# Nanobody mutants against a gamma-glutamylcyclotransferase-like protein

Target, a gamma-glutamylcyclotransferase-like protein from Desulfuromonadales: MPAAGENLPVFVYGTLRRGEKNYPRYLRGRTLREVPASVAGTLYLAAEGGYPYLLAEGDGGRVVGELMYLDPACYGEVLRSLDLLEEYDSAAEGESVYLRRRGTVRVEGEGPVSAWIYYWNGPGDAGRHIVGGDFSNR

Starting nanobody, numbered sequentially along the chain: EVQLVESGGGLVQTGDSLRLSCAASGSTFGIFMMAWFRQAPGKQRELVARVFSNGVTDYADFAKVRFTISRDTAKQTVYLQMSSLRPEDTAVYYCAVLLGRKHYWGQGTQVTVSS

A model of the two together, with the target as the first chain:
């Protein structure tokens, strides 16, 4: 169950973006609002499999994505399904591939917004840097 | 649908060395990472070391000096050379790979370090 009164939107930057392979199964019909957004960080492409990962560290770059405001009626269910997709387990963070963290995203015309973000739990130089920070231009 | 087989565990004394092996078989094309984790009784499983497809390695702090991970890509086998073993290293050691977005885990091999 999510904490009462705090249904943060989710920032997506890869396969969960509109037009990408995981959006239909996990997000379609489950959001009230979907807006373009960006976050500070560096985007990489994992070798085989073609999925991206995000590091908070970097040389001041930004990563392009969308901010997904989930329907409150299914918020907990959707967030749990995203955690499963990303293999995030809050009880076992040491073996999680991604870590879900609160972070600040930018939405044009709205200022900064707190959001859930999945960050890579590994070294950045394991994959290929996506210059420009946009998975759509990989 | 990758299968992982660990070997090399056992009972050793403080100060001894051991080499663990993990062979990956089945659908091994596209493995991005091979890794060793360990789990002591009553504790969470923790990363020991990992190696990525481009050769980059990453070690837990406790392992940086005493342990070395290496990979034989022709055999799809990952090794963990453990030196200067201590009783605190006693655990079940698990091989893991990251293929696509999913971890696949071996059955584990017991390492016991006596005083």
């Amino acid at each position: 169950m999510p904490a009462a009164g705090e249904n943060l939107p989710v920032f997506v930057y890869g396969t969960l973006r509109r037009g990408e392979k995981n959006y239909p199964r996990y997000l379609r019909g489950r959001t009230l609002r979907e807006v373009p957004a960006s976050v500070a960080g560096t985007l990489y492409l994992a070798a085989e499999g073609g999925y991206p990962y995000l590091l908070a560290e970097g040389d001041g770059g930004r990563v392009v994505g969308e901010l997904m405001y989930l329907d409150p009626a299914c918020y907990g269910e959707v967030l749990r399904s995203l955690d499963l997709l990303e293999e995030y387990d809050s009880a076992a963070e040491g073996e999680s591939v991604y870590l879900r963290r609160r972070g600040t995203v930018r939405v044009e015309g709205e200022g900064p917004v707190s959001a859930w973000i999945y960050y890579w739990n590994g070294p950045g130089d394991a994959g290929r840097h996506i210059v420009g920070g946009d998975f759509s231009n990989r | 649908e990758v299968q992982l087989v660990e070997s090399g565990g056992g009972l050793v004394q403080t100060g001894d060395s051991l080499r663990l092996s993990c062979a990956a078989s089945g659908s091994t094309f596209g493995i991005f990472m091979m890794a060793w984790f360990r789990q002591a009784p009553g504790k969470q499983r923790e990363l020991v070391a990992r190696v990525f497809s481009n050769g980059v390695t990453d070690y837990a702090d406790f392992a940086k000096v005493r342990f070395t991970i290496s990979r034989d890509t022709a055999k799809q086998t990952v090794y963990l050379q453990m030196s200067s073993l201590r009783p605190e290293d006693t655990a079940v050691y698990y091989c893991a790979v990251l293929l696509g977005r999913k971890h696949y885990w071996g059955q584990g091999t017991q390492v016991t370090v006596s005083s």

All structures and effects on binding are computed, not measured.

## 1. Phe32→Asn

Phe32→Asn is predicted to be strongly deleterious. In the starting design, this CDR1 phenylalanine rests against target Ala46, Ala47, Tyr53, Trp120 and Ala126. The mutant cannot be placed reliably on the target, probably because a small polar amide covers this nonpolar patch poorly.

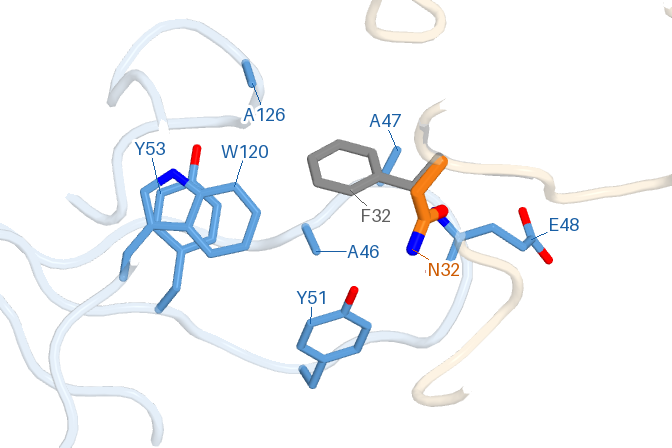
Phe32→Asn (old side chain gray, new orange) overlaid on the earlier pose, with target residues including Ala46, Tyr53 and Trp120 in blue. In every panel, a dashed line is a polar contact in that particular model; the description keeps to bonds found in a majority of the models.

## 2. Phe32→Trp

Predicted binding is reduced by Phe32→Trp. Tryptophan is still aromatic, but its position on the target is uncertain. Its larger ring system may not fit the space beside target Tyr53 and Trp120.

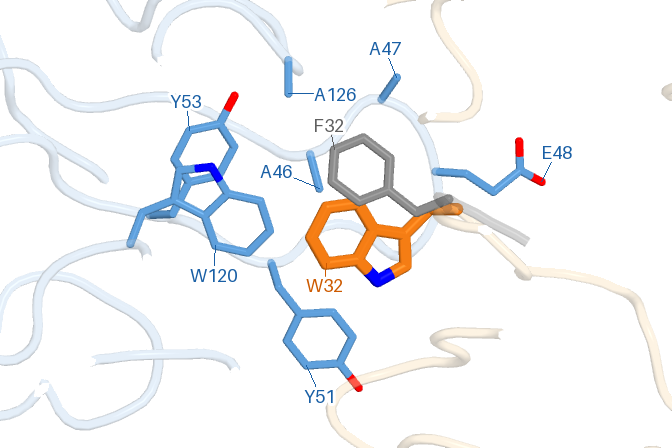
Phe32→Trp near target Ala46, Ala47, Tyr53 and Trp120.

## 3. Asn54→Trp

Asn54→Trp is expected to hurt badly. Asn54, in CDR2, hydrogen-bonds to the backbone of target Asp125 and lies against Ala126. No dependable binding mode emerges for the mutant, suggesting that a bulky indole cannot replace a compact amide against this loop.

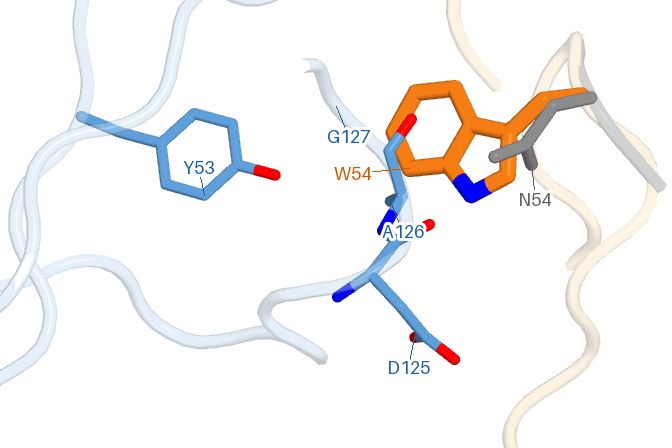
Asn54→Trp overlaid on the earlier pose, near target Asp125, Ala126 and Gly127.

## 4. Arg101→Val

With Arg101→Val, predicted binding is sharply reduced. This CDR3 arginine lies along target Tyr51 and Leu85 and forms a salt bridge with Glu86. The mutant's placement is unresolved; short, branched valine may lack the reach to cover the same surface.

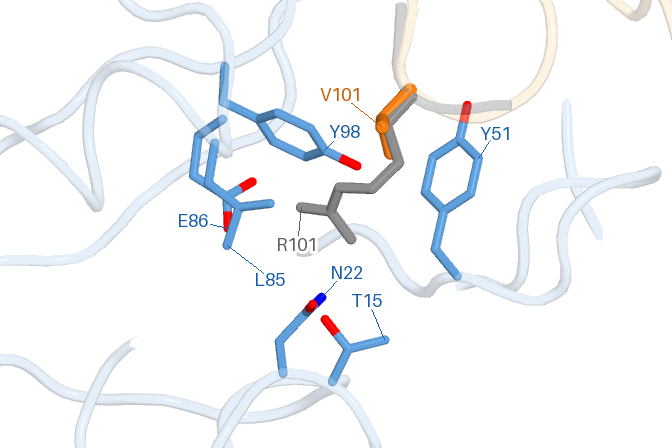
Arg101→Val overlaid on the earlier pose, near target Tyr51, Leu85 and Glu86.

## 5. Val56→Gly

Val56→Gly is predicted to be highly deleterious, leaving no well-defined complex. In CDR2, Val56 sits against Pro123 and Asp125 of the target. Glycine offers no side chain for that contact and may also loosen the binder's loop.

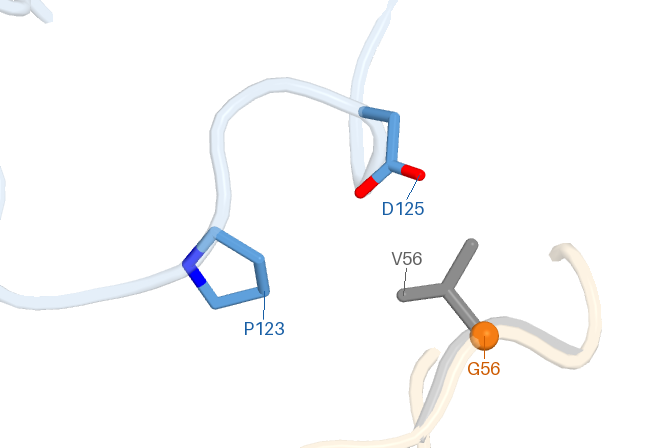
Val56→Gly overlaid on the earlier pose, beside target Pro123 and Asp125.

## 6. Arg101→Gly

Arg101→Gly is expected to hurt severely. It removes the whole side chain that reaches target Tyr51, Leu85 and Glu86, and the complex becomes uncertain. Packing, charge and backbone restraint all change together, so their contributions cannot be separated.

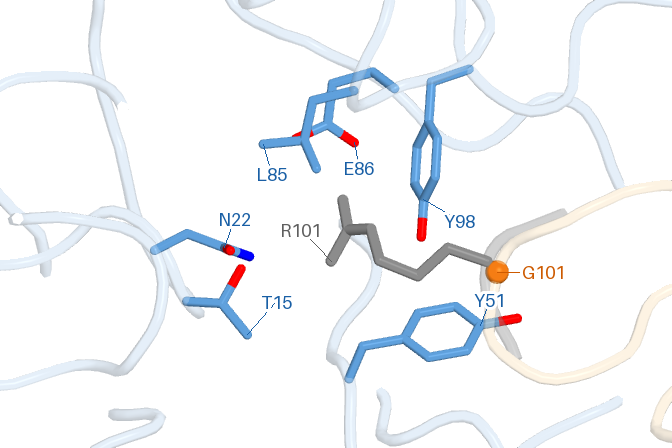
Arg101→Gly overlaid on the earlier pose, near target Tyr51, Leu85 and Glu86.

## 7. Phe52→Pro

Predicted binding is greatly reduced for Phe52→Pro. The CDR2 phenylalanine contacts target Trp120, Pro123 and Ala126, whereas the mutant has no credible docking position. Proline gives up the aromatic surface, and its constrained backbone could also distort CDR2.

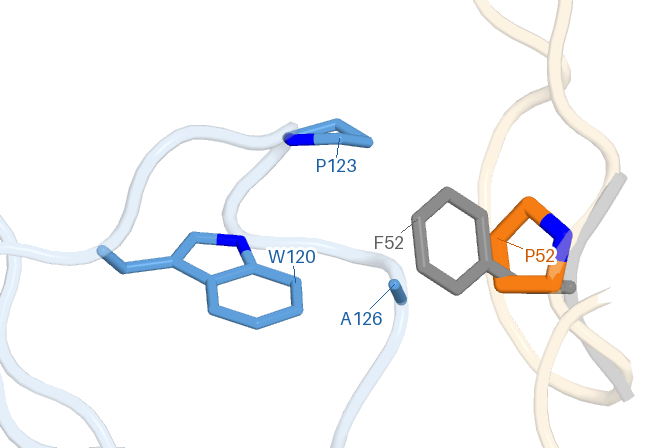
Phe52→Pro overlaid on the earlier pose, near target Trp120, Pro123 and Ala126.

## 8. Arg101→Leu

Arg101→Leu is predicted to be strongly deleterious. Leucine could in principle pack against target Tyr51 and Leu85, but the model yields no trustworthy arrangement. Its branched end may fit poorly where arginine extends a slender chain.

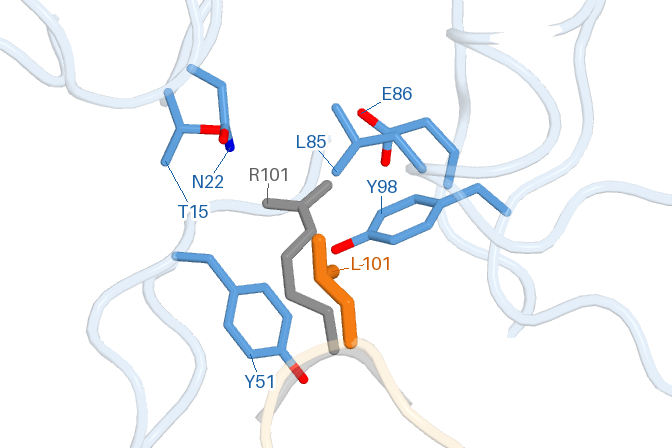
Arg101→Leu overlaid on the earlier pose, near target Tyr51, Leu85 and Glu86.

## 9. Gly100→Trp

Gly100→Trp is expected to hurt considerably. Gly100, in CDR3, hydrogen-bonds through its backbone to target Tyr51. The mutant cannot be positioned with confidence, plausibly because so large a side chain crowds this close approach.

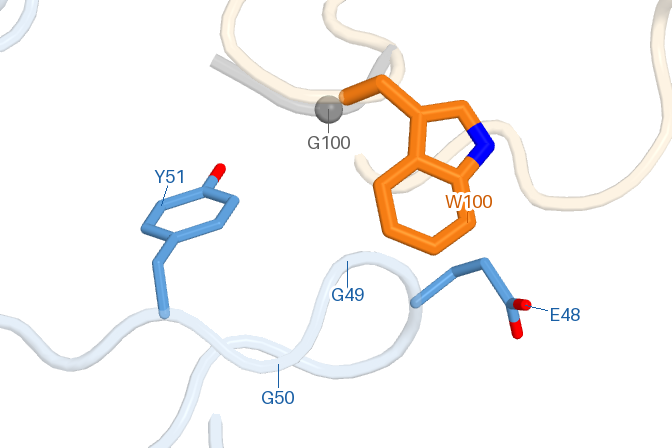
Gly100→Trp overlaid on the earlier pose, near target Glu48, Gly49, Gly50 and Tyr51.

## 10. Val56→Leu

For Val56→Leu, predicted binding is much reduced. Although the mutation is conservative, valine's contacts with target Pro123 and Asp125 give way to an ill-defined complex. The site may require valine's particular size and its branching near the backbone.

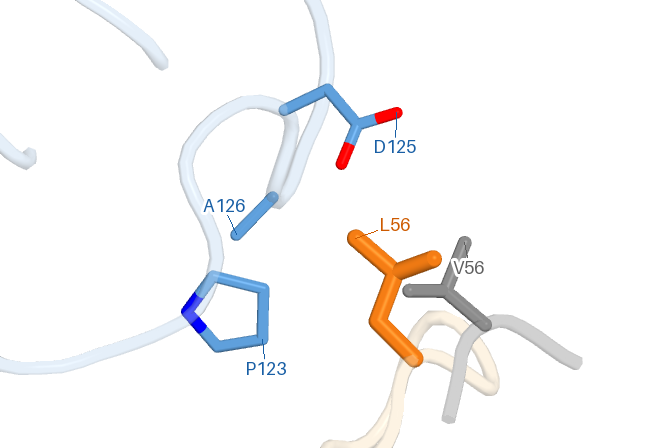
Val56→Leu beside target Pro123, Asp125 and Ala126.

## 11. Gly100→Asn

Gly100→Asn is predicted to be beneficial, and this mutant replaces the starting design as the current lead. The backbone hydrogen bond to target Tyr51 disappears, and Asn100 makes no persistent contact of its own, while binder Phe32 gains contact with target Glu48. A modest side chain might reshape CDR3 favorably, but the contacts do not clearly explain the gain.

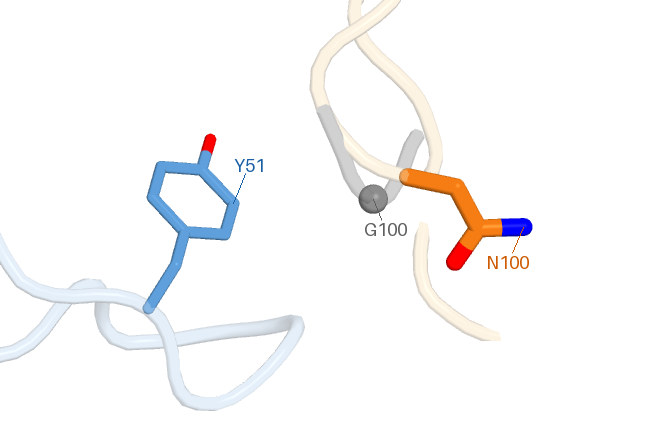
Gly100→Asn beside target Tyr51.

## 12. Phe32→Leu

Phe32→Leu is expected to hurt substantially. In the current lead, Phe32 touches target Ala46, Ala47, Glu48, Tyr51, Trp120 and Ala126; with leucine, the binding mode is in doubt. Together with the asparagine and tryptophan mutants, this suggests that the site needs a flat ring of phenylalanine's size, and that hydrophobicity alone is insufficient.

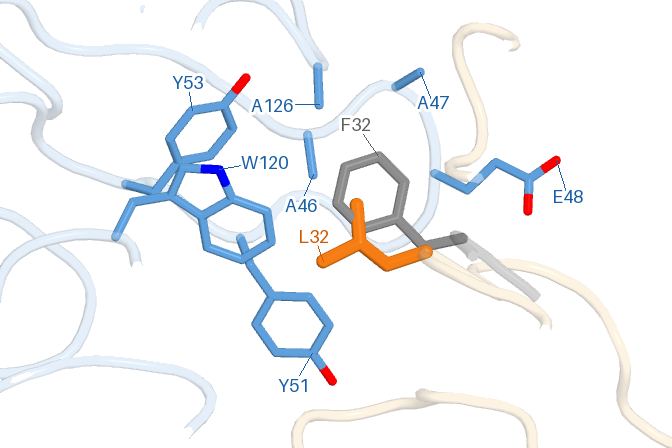
Phe32→Leu near target Ala46, Glu48, Tyr51 and Trp120.

## 13. Val56→Gln

Val56→Gln is predicted to be very deleterious. Valine now rests on target Asp125 and Ala126, and the longer, polar glutamine gives no reliable model of the complex. Glycine, leucine and glutamine all fare poorly here, consistent with a tight shape requirement.

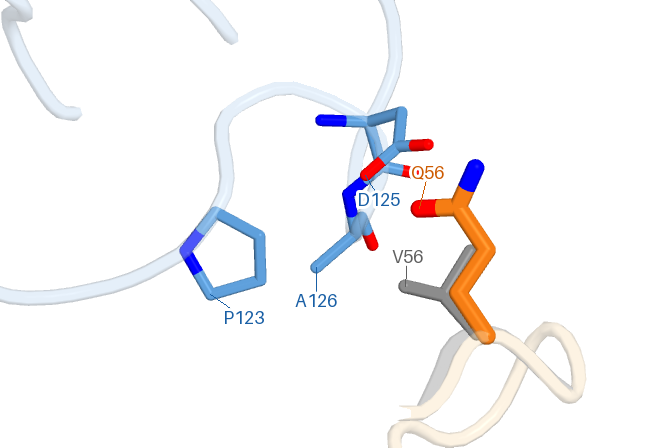
Val56→Gln overlaid on the earlier pose, beside target Pro123, Asp125 and Ala126.

## 14. His103→Leu

Predicted binding is improved by His103→Leu, which joins Asn100 in the current lead. The CDR3 histidine hydrogen-bonds to target Glu87 through both backbone and side chain, and contacts Val97. Leucine keeps only the Val97 contact, while binder Ser53 gains a hydrogen bond to target Glu48. An aliphatic partner may suit Val97 better, and exposed hydrogen bonds often contribute little because water competes for them.

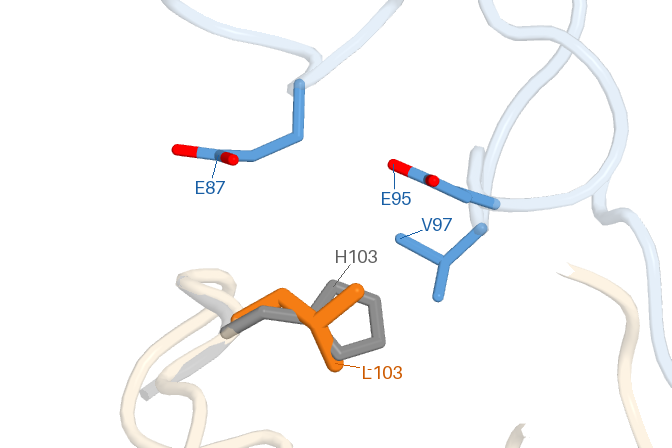
His103→Leu near target Glu87, Glu95 and Val97.

## 15. Ile31→Tyr

Ile31→Tyr is expected to hurt markedly. Ile31, in CDR1, only grazes target Glu48, yet the mutant has no convincing placement. So slight a contact does not explain the loss, though tyrosine might disturb the loop that presents binder Phe32.

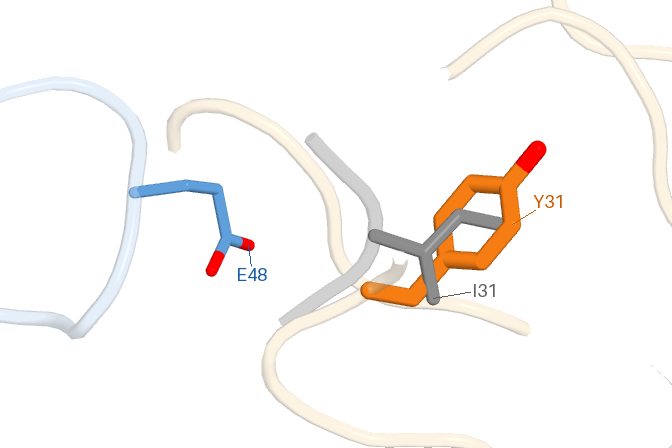
Ile31→Tyr near target Glu48.

## 16. Arg101→Met

Arg101→Met is predicted to be beneficial and is carried forward. In the current lead, arginine contacts target Tyr51 and Tyr98, hydrogen-bonds to Tyr98 and pairs with Glu86. Methionine retains only the packing against Tyr51. Elsewhere, binder Asn100 gains contact with Tyr51 and the Leu103 backbone hydrogen-bonds to target Glu87, while binder Arg45 loses its packing against target Glu95.

The salt bridge thus appears dispensable here. Methionine shares arginine's long, flexible stem, which valine, glycine and leucine lack, so shape may matter more than charge. However, those mutants predate Asn100 and Leu103, making the comparison imperfect.

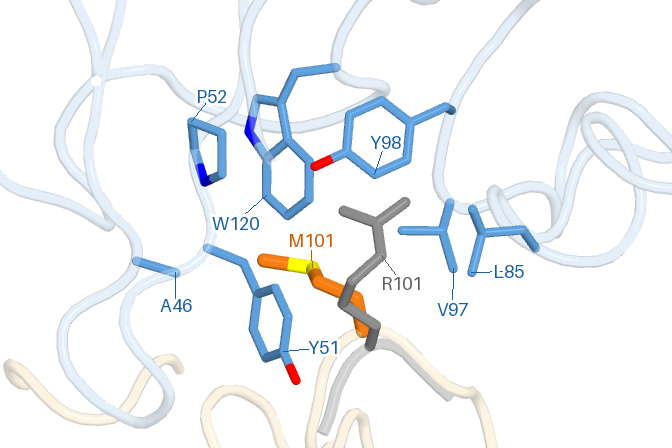
Arg101→Met near target Ala46, Tyr51, Tyr98 and Trp120.

## 17. Gly30→Glu

Gly30→Glu is expected to help and is retained. Both the old and new CDR1 residues merely brush target Glu48, while binder Val56 regains contact with target Pro123. A new negative charge near a glutamate is not an obvious advantage, and the local contacts leave the gain unexplained.

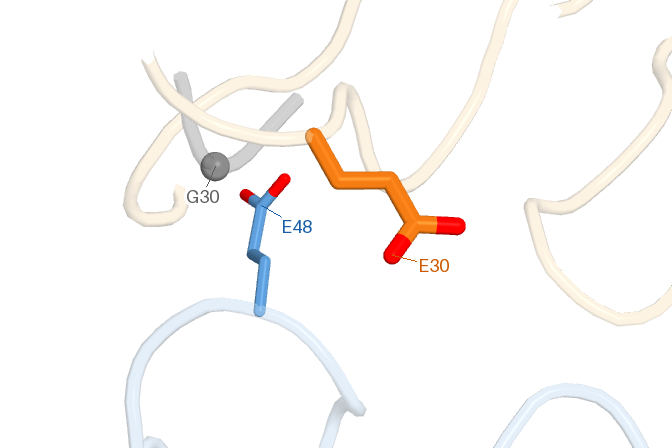
Gly30→Glu near target Glu48.

## Final design

The best design carries Gly30→Glu + Gly100→Asn + Arg101→Met + His103→Leu. Its predicted binding is greatly improved over the starting nanobody, and its interface is modelled with confidence.

Final sequence: EVQLVESGGGLVQTGDSLRLSCAASGSTFEIFMMAWFRQAPGKQRELVARVFSNGVTDYADFAKVRFTISRDTAKQTVYLQMSSLRPEDTAVYYCAVLLNMKLYWGQGTQVTVSS

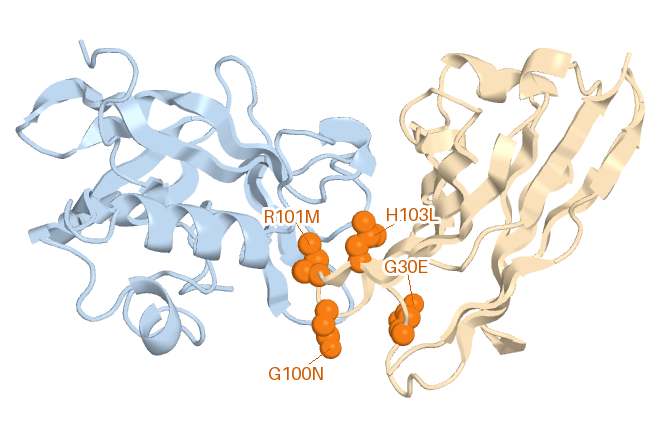
The final complex, with the target pale blue, the binder pale orange and side chains that differ from the start as orange spheres.

## What the predictions favor

The predictions favor closely fitted packing on the target's aromatic strand residues and the loop following Trp120. Binder position 32 prefers phenylalanine, which covers target Ala46, Ala47, Tyr53, Trp120 and Ala126. In CDR2, Phe52 and the compact Val56 rest on the loop bearing target Pro123 and Ala126, while the small, polar Asn54 hydrogen-bonds to its backbone.

In CDR3, the preferred residues are a modest asparagine at 100 against target Tyr51, a flexible methionine at 101 that in the final model reaches Ala46, Tyr51, Tyr98 and Trp120, and leucine at 103 against Val97. Glutamate at 30 is favored for unclear reasons.

Other modelled contacts remain untested by mutation. Binder Phe37, Arg45 and Trp105 meet the helical target residue Glu95, with Arg45 forming a salt bridge. Binder Gln44 and Arg50 hydrogen-bond to the backbones of target Ala91 and Asn121, respectively, while binder Asp58 touches Pro123 and Leu98 contacts Val97 and Trp120.

The predictions disfavor bulky aromatics at binder positions 31, 54 and 100, proline at 52, glycine or branched aliphatic residues at 101, and every tested replacement of Phe32 or Val56, however conservative.